The target is superoxide dismutase.

Target sequence: MAEKWETKDKLKPKGLDGISDQQIEYHFETHYKGYVNKLNEIWERLPNADRSKANQNYSELRELKLEETFNYDGALLHELYFESLANVKAQVPEFVKKQIEKDFGSYEKWVEDFKATGIAFRGWSLLVFDLNTGKLRNIGADAHNMNGIWNAIVILALDVYEHAYYTDYGAKRAPYLDAFMRNVKWDVVEKRLRQAIKAYEAFKS

Starting nanobody, numbered sequentially along the chain: QVQLQESGGGLVQPGGSLRLSCAASGTTRPLLVMGWYRQAPGKERELVASINLYGNTFYAESVEGRFTISRDNVKNTLYLQMNSLKPEDTAMYYCRDEDFQSWGQGTQVTVSS

The predicted pose of the binder on its target:
């Protein structure tokens, strides 16, 4: 039986501050669902790709594996993005703030770097926990499956593809980044950080 | 390097219909998400409708029930069937490839009596 990724309809946020329900509907229904469906199509086909014809130029195996990571990470990062959004005006928990201060010097330095990374890259600005060093880092990615650090756990994902903000802001990315920050569900971020630290303790032993 | 060519615009009376087409070239594989946008004089470009490879669609509230987006994945062609046209639908209509964020040159739709 082929593996199947399920669409998580409960993750669709509503009533955000500065990110319209129309923008969310478009983003969720066409892009997120597109990645999930494409991943499942790839997983149906991948077992039967002819491994004896593998080559770097044109082979079904190469194409399926390249598209597998693009759509896997497209689906996963969008779930992480949507799950972290609500208009709840959350405060940054002390546990999260202390870790950010330790690794970036201050919360304000982290936010500055996180948003600047969102300006500098075509796809994502990612706050990750690096299991190799036990530190938080901001990572920019030009595509869902590019520029990641191996053995890092995504804590907060900021989608900067134009499909995330264009219906509300056109080409003006900066005000969208501010809107994103106003809608962060910090309890979700804390949960991810605590899980990542537990994983780090196991990884380093 | 995706290239997009729109066609099918024109002058139409209120209540009329038009069908826009957009041919995509520069790729041999179907694009995952495509959309139609429009820009009226003095206004910002706005999303009208979008469709993904699997038939999931989105419509702006202003056109829902009147416009239908569709695609031919073999020909890599996007369509917009516009029915019950209103003067407010007057705009330059653009095809967009959401995968590579490419724009077409646009096709003019004018609804007037």
């Amino acid at each position: 039986m082929a593996e199947k990724w399920e669409t998580k309809d409960k993750l669709k946020p509503k009533g955000l501050d500065g990110i319209s329900d129309q923008q969310i509907e478009y983003h969720f229904e066409t892009h997120y669902k597109g990645y999930v469906n494409k991943l499942n199509e790839i997983w149906e086909r991948l077992p039967n790709a002819d491994r004896s014809k593998a080559n770097q130029n044109y082979s079904e195996l190469r194409e399926l594996k390249l598209e597998e990571t693009f759509n896997y990470d497209g689906a996963l990062l969008h779930e992480l993005y949507f799950e972290s959004l609500a208009n709840v005006k959350a405060q940054v928990p002390e546990f999260v703030k202390k870790q950010i201060e330790k690794d970036f010097g201050s919360y304000e330095k982290w936010v500055e770097d996180f948003k600047a990374t969102g300006i500098a890259f075509r796809g994502w600005s990612l706050l990750v926990f690096d299991l190799n060093t036990g530190k938080l880092r901001n990572i920019g990615a030009d595509a869902h499956n590019m520029n990641g650090i191996w053995n890092a756990i995504v804590i907060l994902a900021l989608d900067v593809y134009e499909h995330a903000y264009y219906t509300d802001y056109g080409a003006k990315r900066a005000p969208y980044l501010d809107a994103f920050m106003r809608n962060v569900k910090w309890d979700v971020v804390e949960k991810r950080l605590r899980q990542a630290i537990k994983a780090y303790e196991a990884f380093k032993s | 390097q995706v290239q997009l060519q729109e066609s099918g615009g024109g002058l139409v009376q209120p209540g009329g219909s038009l069908r826009l087409s957009c041919a995509a070239s520069g790729t041999t594989r179907p694009l995952l998400v495509m959309g139609w946008y429009r820009q009226a004089p003095g206004k910002e470009r706005e999303l009208v409708a979008s469709i993904n490879l699997y038939g999931n669609t989105f419509y702006a509230e202003s056109v829902e029930g009147r416009f239908t987006i569709s695609r031919d994945n073999v020909k890599n062609t996007l369509y917009l069937q516009m029915n019950s046209l209103k003067p407010e639908d007057t705009a330059m209509y653009y095809c967009r490839d959401e995968d590579f964020q490419s724009w077409g040159q646009g096709t003019q739709v004018t609804v007037s009596s």

All structures and all gains or losses in binding described here were computed, and none was checked by experiment.

Round 1 tried Y54N in CDR2, where the tyrosine lay against the target's N37 and K38 and hydrogen-bonded to its E41. This was predicted to impair binding severely. No reliable pose emerged, perhaps because asparagine is too short to cover that stretch of helix and reach E41.

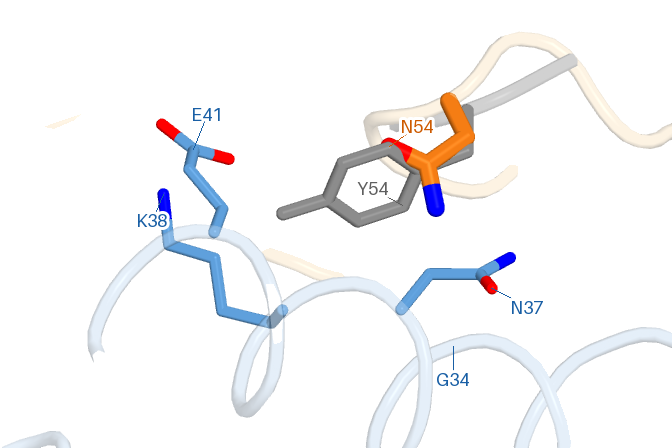
Y54N near target G34, N37, K38 and E41, with the old side chain gray, the new one orange and target residues blue. Only one of the repeated predictions is pictured each time, with dashes for its possible hydrogen bonds; the text goes by what most predictions agree on, which may be fewer bonds.

Round 2 made S50R, at a CDR2 serine resting on the target's Y26. Binding was predicted to diminish sharply, and the nanobody could not be placed with confidence. A long, charged arginine probably had no room there.

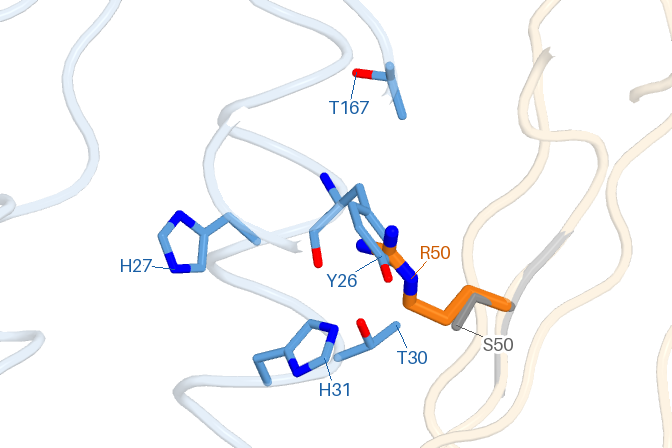
S50R laid onto the earlier design's pose, with target Y26, H27, T30, H31 and T167.

Round 3 introduced Q101E in CDR3, where the glutamine touched the target's E162 and hydrogen-bonded to its backbone. The mutation was predicted to improve binding and joined the working design. Glutamate kept both contacts, and the nanobody's Y54 gained a bond to the backbone of target K38. With two negative charges now close together, the local contacts do not readily explain the gain.

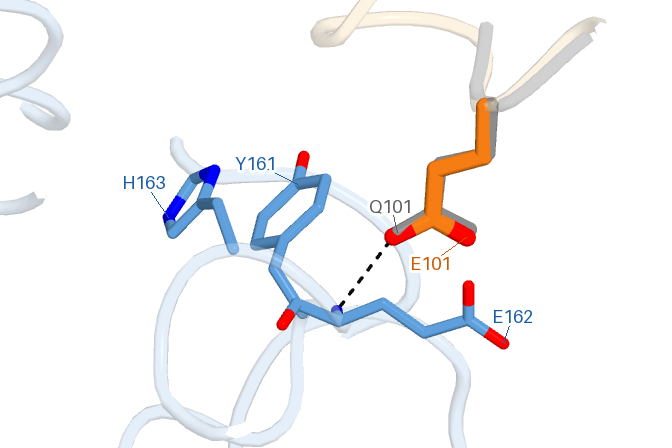
Q101E beside target Y161, E162 and H163.

Round 4 tested V33I, at a CDR1 valine packed against the target's T30 and H31. Predicted binding was essentially unchanged, so valine stayed. Isoleucine also reached target Y35, while the nanobody's Y37 bonded to target Y26 and its D99 met target F70. The extra methyl group seemed tolerated but brought no net benefit.

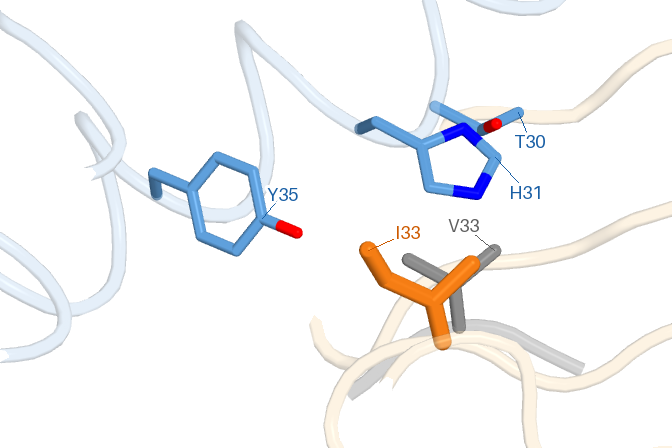
V33I with target T30, H31 and Y35.

Round 5 combined V33T and Y54H, replacing the valine on target T30 and H31 and the tyrosine spanning target N37, K38 and E41. The pair was predicted to impair binding greatly and gave no dependable pose. Threonine adds polarity and histidine shortens the ring's reach, so either could have been responsible.

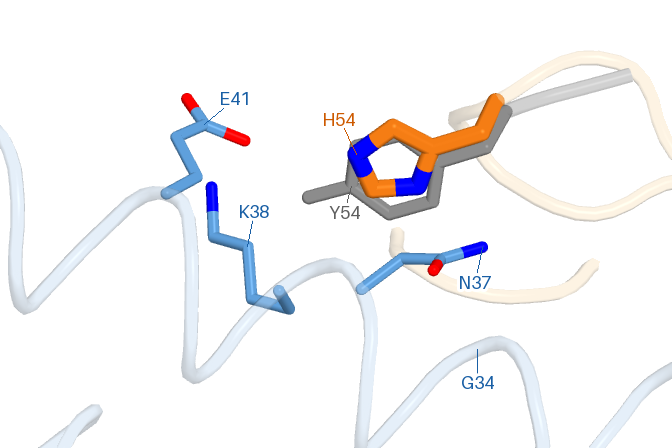
Y54H with target G34, N37, K38 and E41.

Round 6 paired L32W in CDR1 with R96H in CDR3. The leucine had nestled against the target's G34 and Y35, and the arginine had formed a salt bridge with its E162. Together they were predicted to diminish binding drastically, leaving the pose uncertain. Crowding by tryptophan was a plausible cause, but its effect could not be separated from that of histidine.

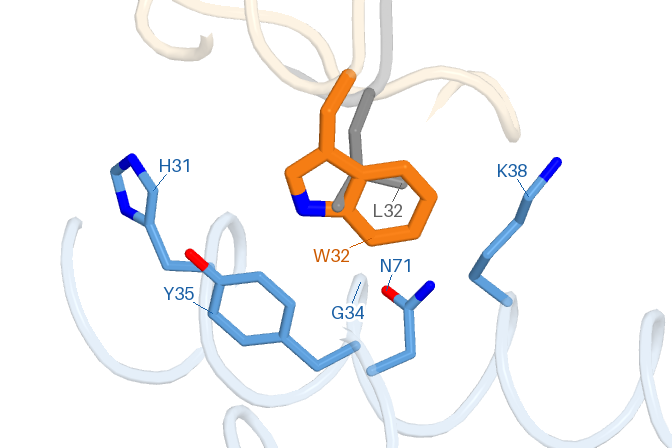
L32W among target H31, G34, Y35, K38 and N71.

Round 7 made E98Y, at a CDR3 glutamate that hydrogen-bonded to the target's Y26 and leaned on its H31. The change was predicted to impair binding heavily. Tyrosine kept the bond and packed against target Y26, H31 and H163, and the nanobody's S50 bonded to target T30, but its E101 lost contact with target E162. The ring may have made room for itself by displacing the rest of the loop.

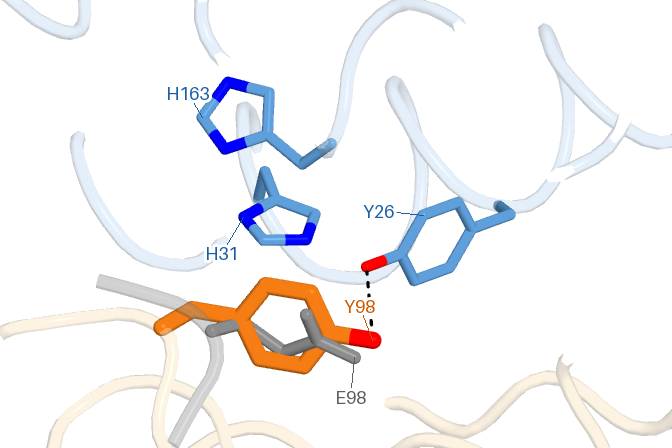
E98Y with target Y26, H31 and H163.

Round 8 returned to the leucine on target G34 and Y35 with L32F alone. This was predicted to diminish binding steeply, and no credible pose was found. Glycine lets a side chain come very close to a helix, and a rigid ring probably could not fit that spot as leucine did.

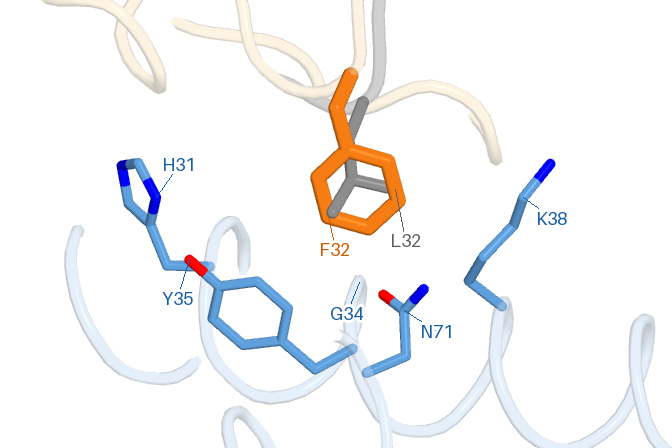
L32F among target H31, G34, Y35, K38 and N71.

Round 9 changed two CDR2 neighbors with N56S and T57I. The asparagine had rested on the target's K33, while the threonine only grazed its E29 and T30. The combination was predicted to impair binding substantially. Serine bonded to the backbone of target E29 instead of packing on K33, isoleucine made no lasting contact, and the nanobody's F58 came away from target E25. Either mutation might have shifted this strand.

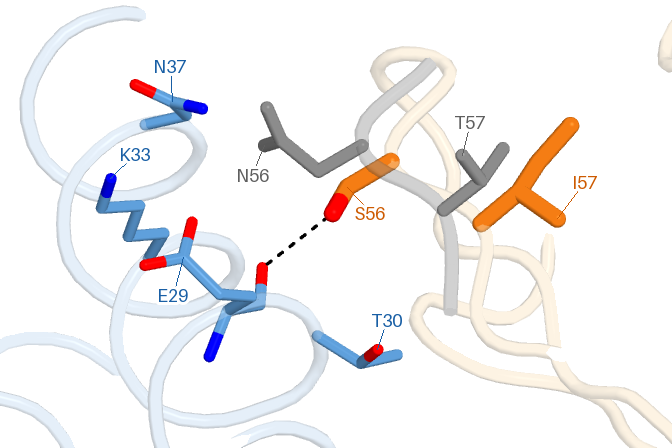
N56S and T57I with target E29, T30, K33 and N37.

Round 10 combined R29Y with V33I. The CDR1 arginine had formed salt bridges with the target's E63 and E67, despite lying near its positive K38, and the valine had sat on its T30 and H31. Binding was predicted to diminish greatly. Tyrosine bonded to target Y58 and touched E63, while isoleucine kept the valine's contacts. Since V33I alone had been neutral, the lost salt bridges were the likelier cause.

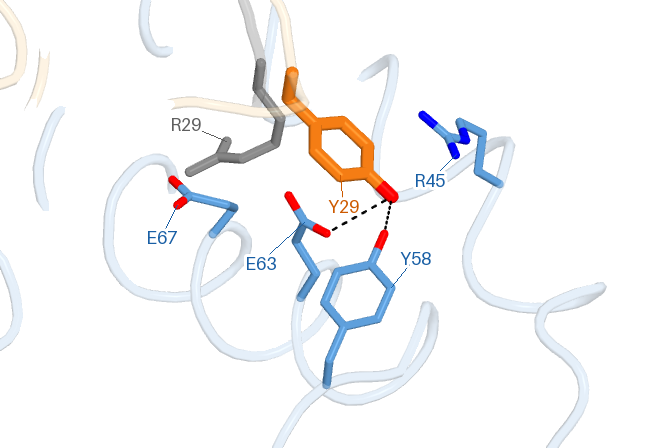
R29Y with target R45, Y58, E63 and E67.

Round 11 brought together L32Q and T57L, at the leucine on target G34 and Y35 and the threonine skimming target E29 and T30. These were predicted to impair binding severely. Glutamine bonded to the backbone of G34 and packed against G34 and K38 but left Y35, while the new leucine remained peripheral. Losing nonpolar packing on Y35 may have mattered, though neither mutation was isolated.

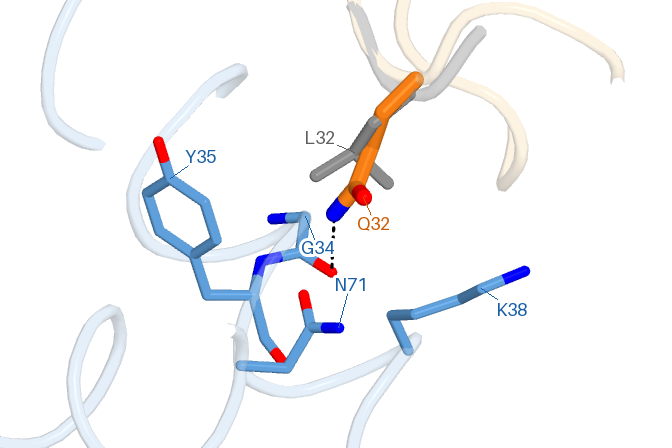
L32Q with target G34, Y35, K38 and N71.

Round 12 tested R29Y by itself, again replacing the arginine paired with target E63 and E67. It was predicted to diminish binding, though less drastically than in round 10. Tyrosine merely brushed E67, suggesting that a neutral ring could not replace a positive charge at this acidic patch.

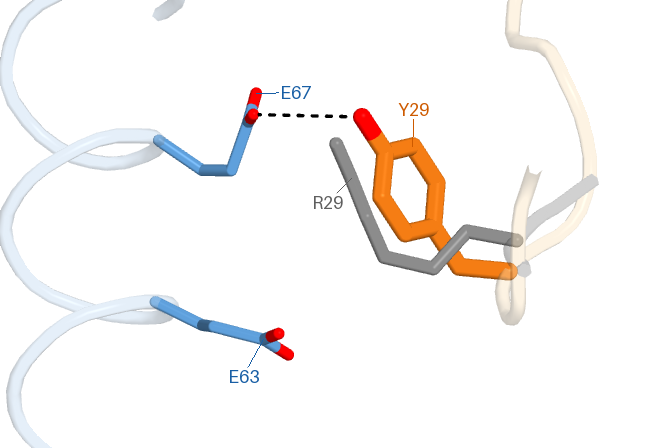
R29Y beside target E63 and E67.

Round 13 coupled R29Y with E101G, removing both the arginine at target E63 and E67 and the glutamate bonded to the backbone of target E162. The pair was predicted to impair binding sharply. Neither new residue held a steady contact, and the nanobody's Y54 lost its bond to the target K38 backbone while its E98 left target H31. The drop exceeded that for R29Y alone, so glycine probably added a cost, perhaps by loosening CDR3.

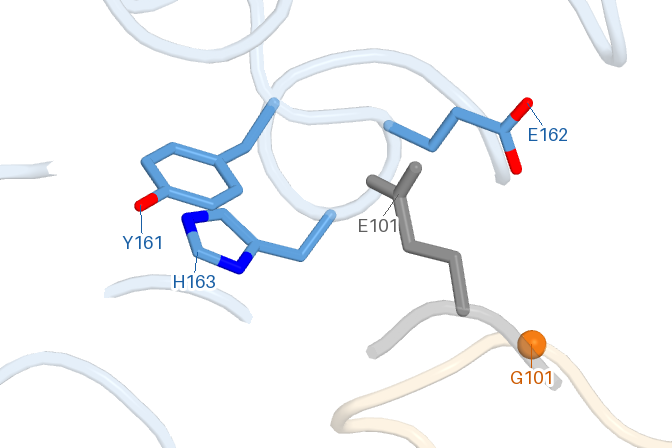
E101G beside target Y161, E162 and H163.

Round 14 made S50A, at the serine resting on target Y26. This was predicted to boost binding, and it entered the working design alongside Q101E. Alanine kept the same contact. Taken with the arginine result, this suggested a tight space where a small nonpolar group avoids the cost of burying a hydroxyl.

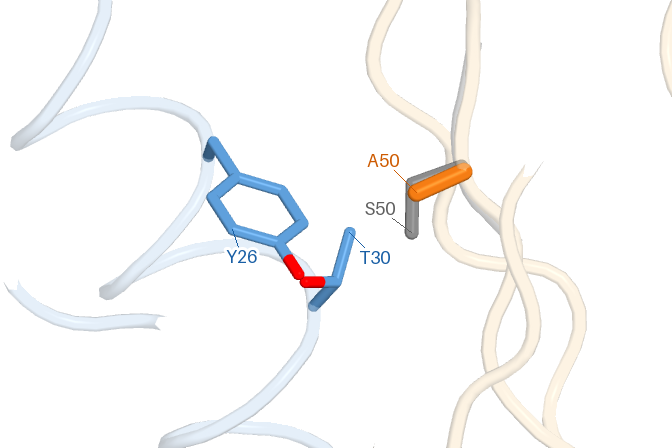
S50A with target Y26 and T30.

Round 15 combined R96I with E101Q, which restored the starting glutamine. The arginine had been salt-bridged to target E162, and the glutamate had bonded to that residue's backbone. The two mutations were predicted to improve binding, and both were carried forward. I96 only just reached target Y26, Q101 only just reached E162, and the nanobody's E98 let go of target Y26 and H31. However, its F100 now packed against Y26 and E162, and its Y37 bonded to target T167. CDR3 appeared to have rearranged, trading polar contacts for aromatic packing, although neither mutation could be credited alone.

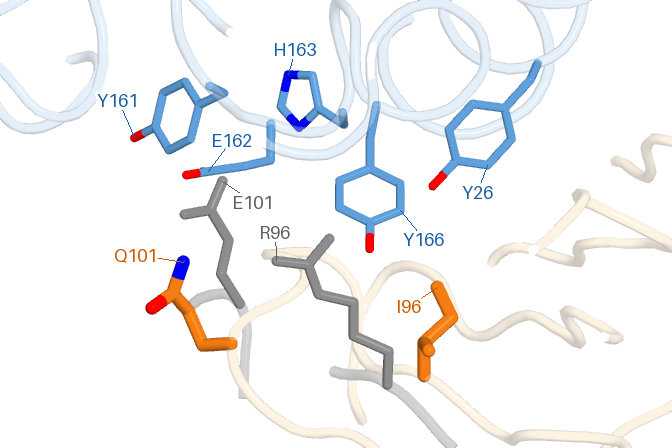
E101Q and R96I with target Y26, Y161, E162, H163 and Y166.

Round 16 tried Y54G, at the tyrosine lying on target N37 and K38 and bonded to E41. Binding was predicted to diminish dramatically, with no trustworthy pose. Glycine offers neither ring nor hydroxyl, and as with asparagine and histidine, the likely problem was lost coverage of the helix.

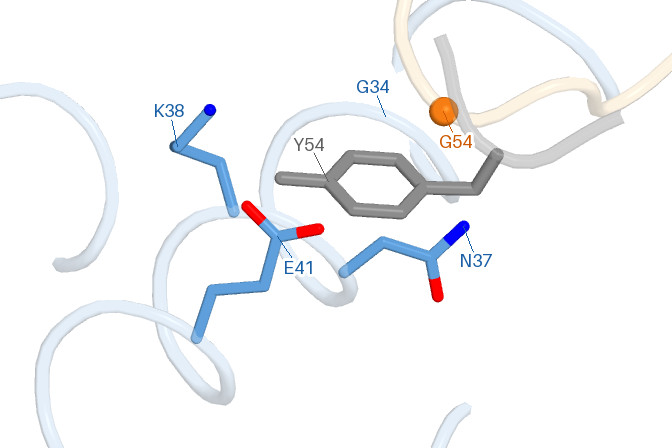
Y54G with target G34, N37, K38 and E41.

The best design overall came from round 15. It differed from the start only by S50A and R96I, had a confidently modelled interface, and was predicted to bind far better.

Final sequence: QVQLQESGGGLVQPGGSLRLSCAASGTTRPLLVMGWYRQAPGKERELVAAINLYGNTFYAESVEGRFTISRDNVKNTLYLQMNSLKPEDTAMYYCIDEDFQSWGQGTQVTVSS

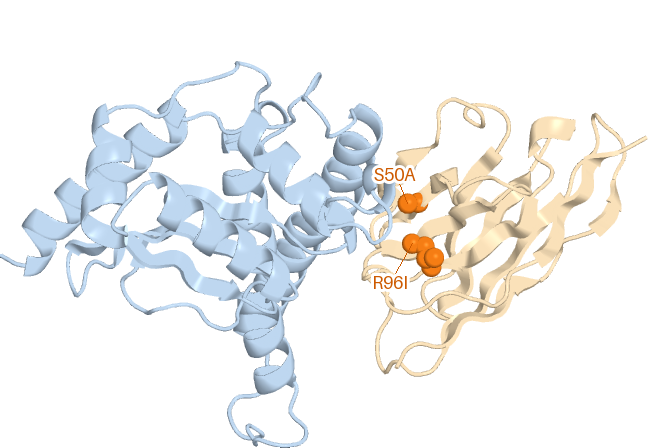
The final complex, with the target pale blue, the nanobody pale orange and the side chains that differ from the start as orange spheres.

The predictions favored a binder that fitted closely along the target's helical stretch from Q22 to E41. On the nanobody, that meant tyrosine at 54 to span target N37, K38 and E41, leucine at 32 against target G34 and Y35, valine or isoleucine at 33 against target T30 and H31, and a small nonpolar alanine at 50 on target Y26. Nanobody L47 and F58 also covered Y26, while N52 and N56 supplied hydrogen bonds to target T30 and N37.

Around the target's E162 to T167, the predictions favored aromatic packing by the nanobody's F100, Y37 and W103, reached with I96 and Q101 together, and the salt bridge to E162 proved dispensable in that setting. Arginine was preferred to tyrosine at nanobody position 29, although its salt bridges were not among the final design's main contacts. The changes to avoid were bulk at 50, aromatic rings at 32, tyrosine at 98 and any shortening of Y54. Extra contacts alone did not ensure better predicted binding, especially when neighboring ones were lost.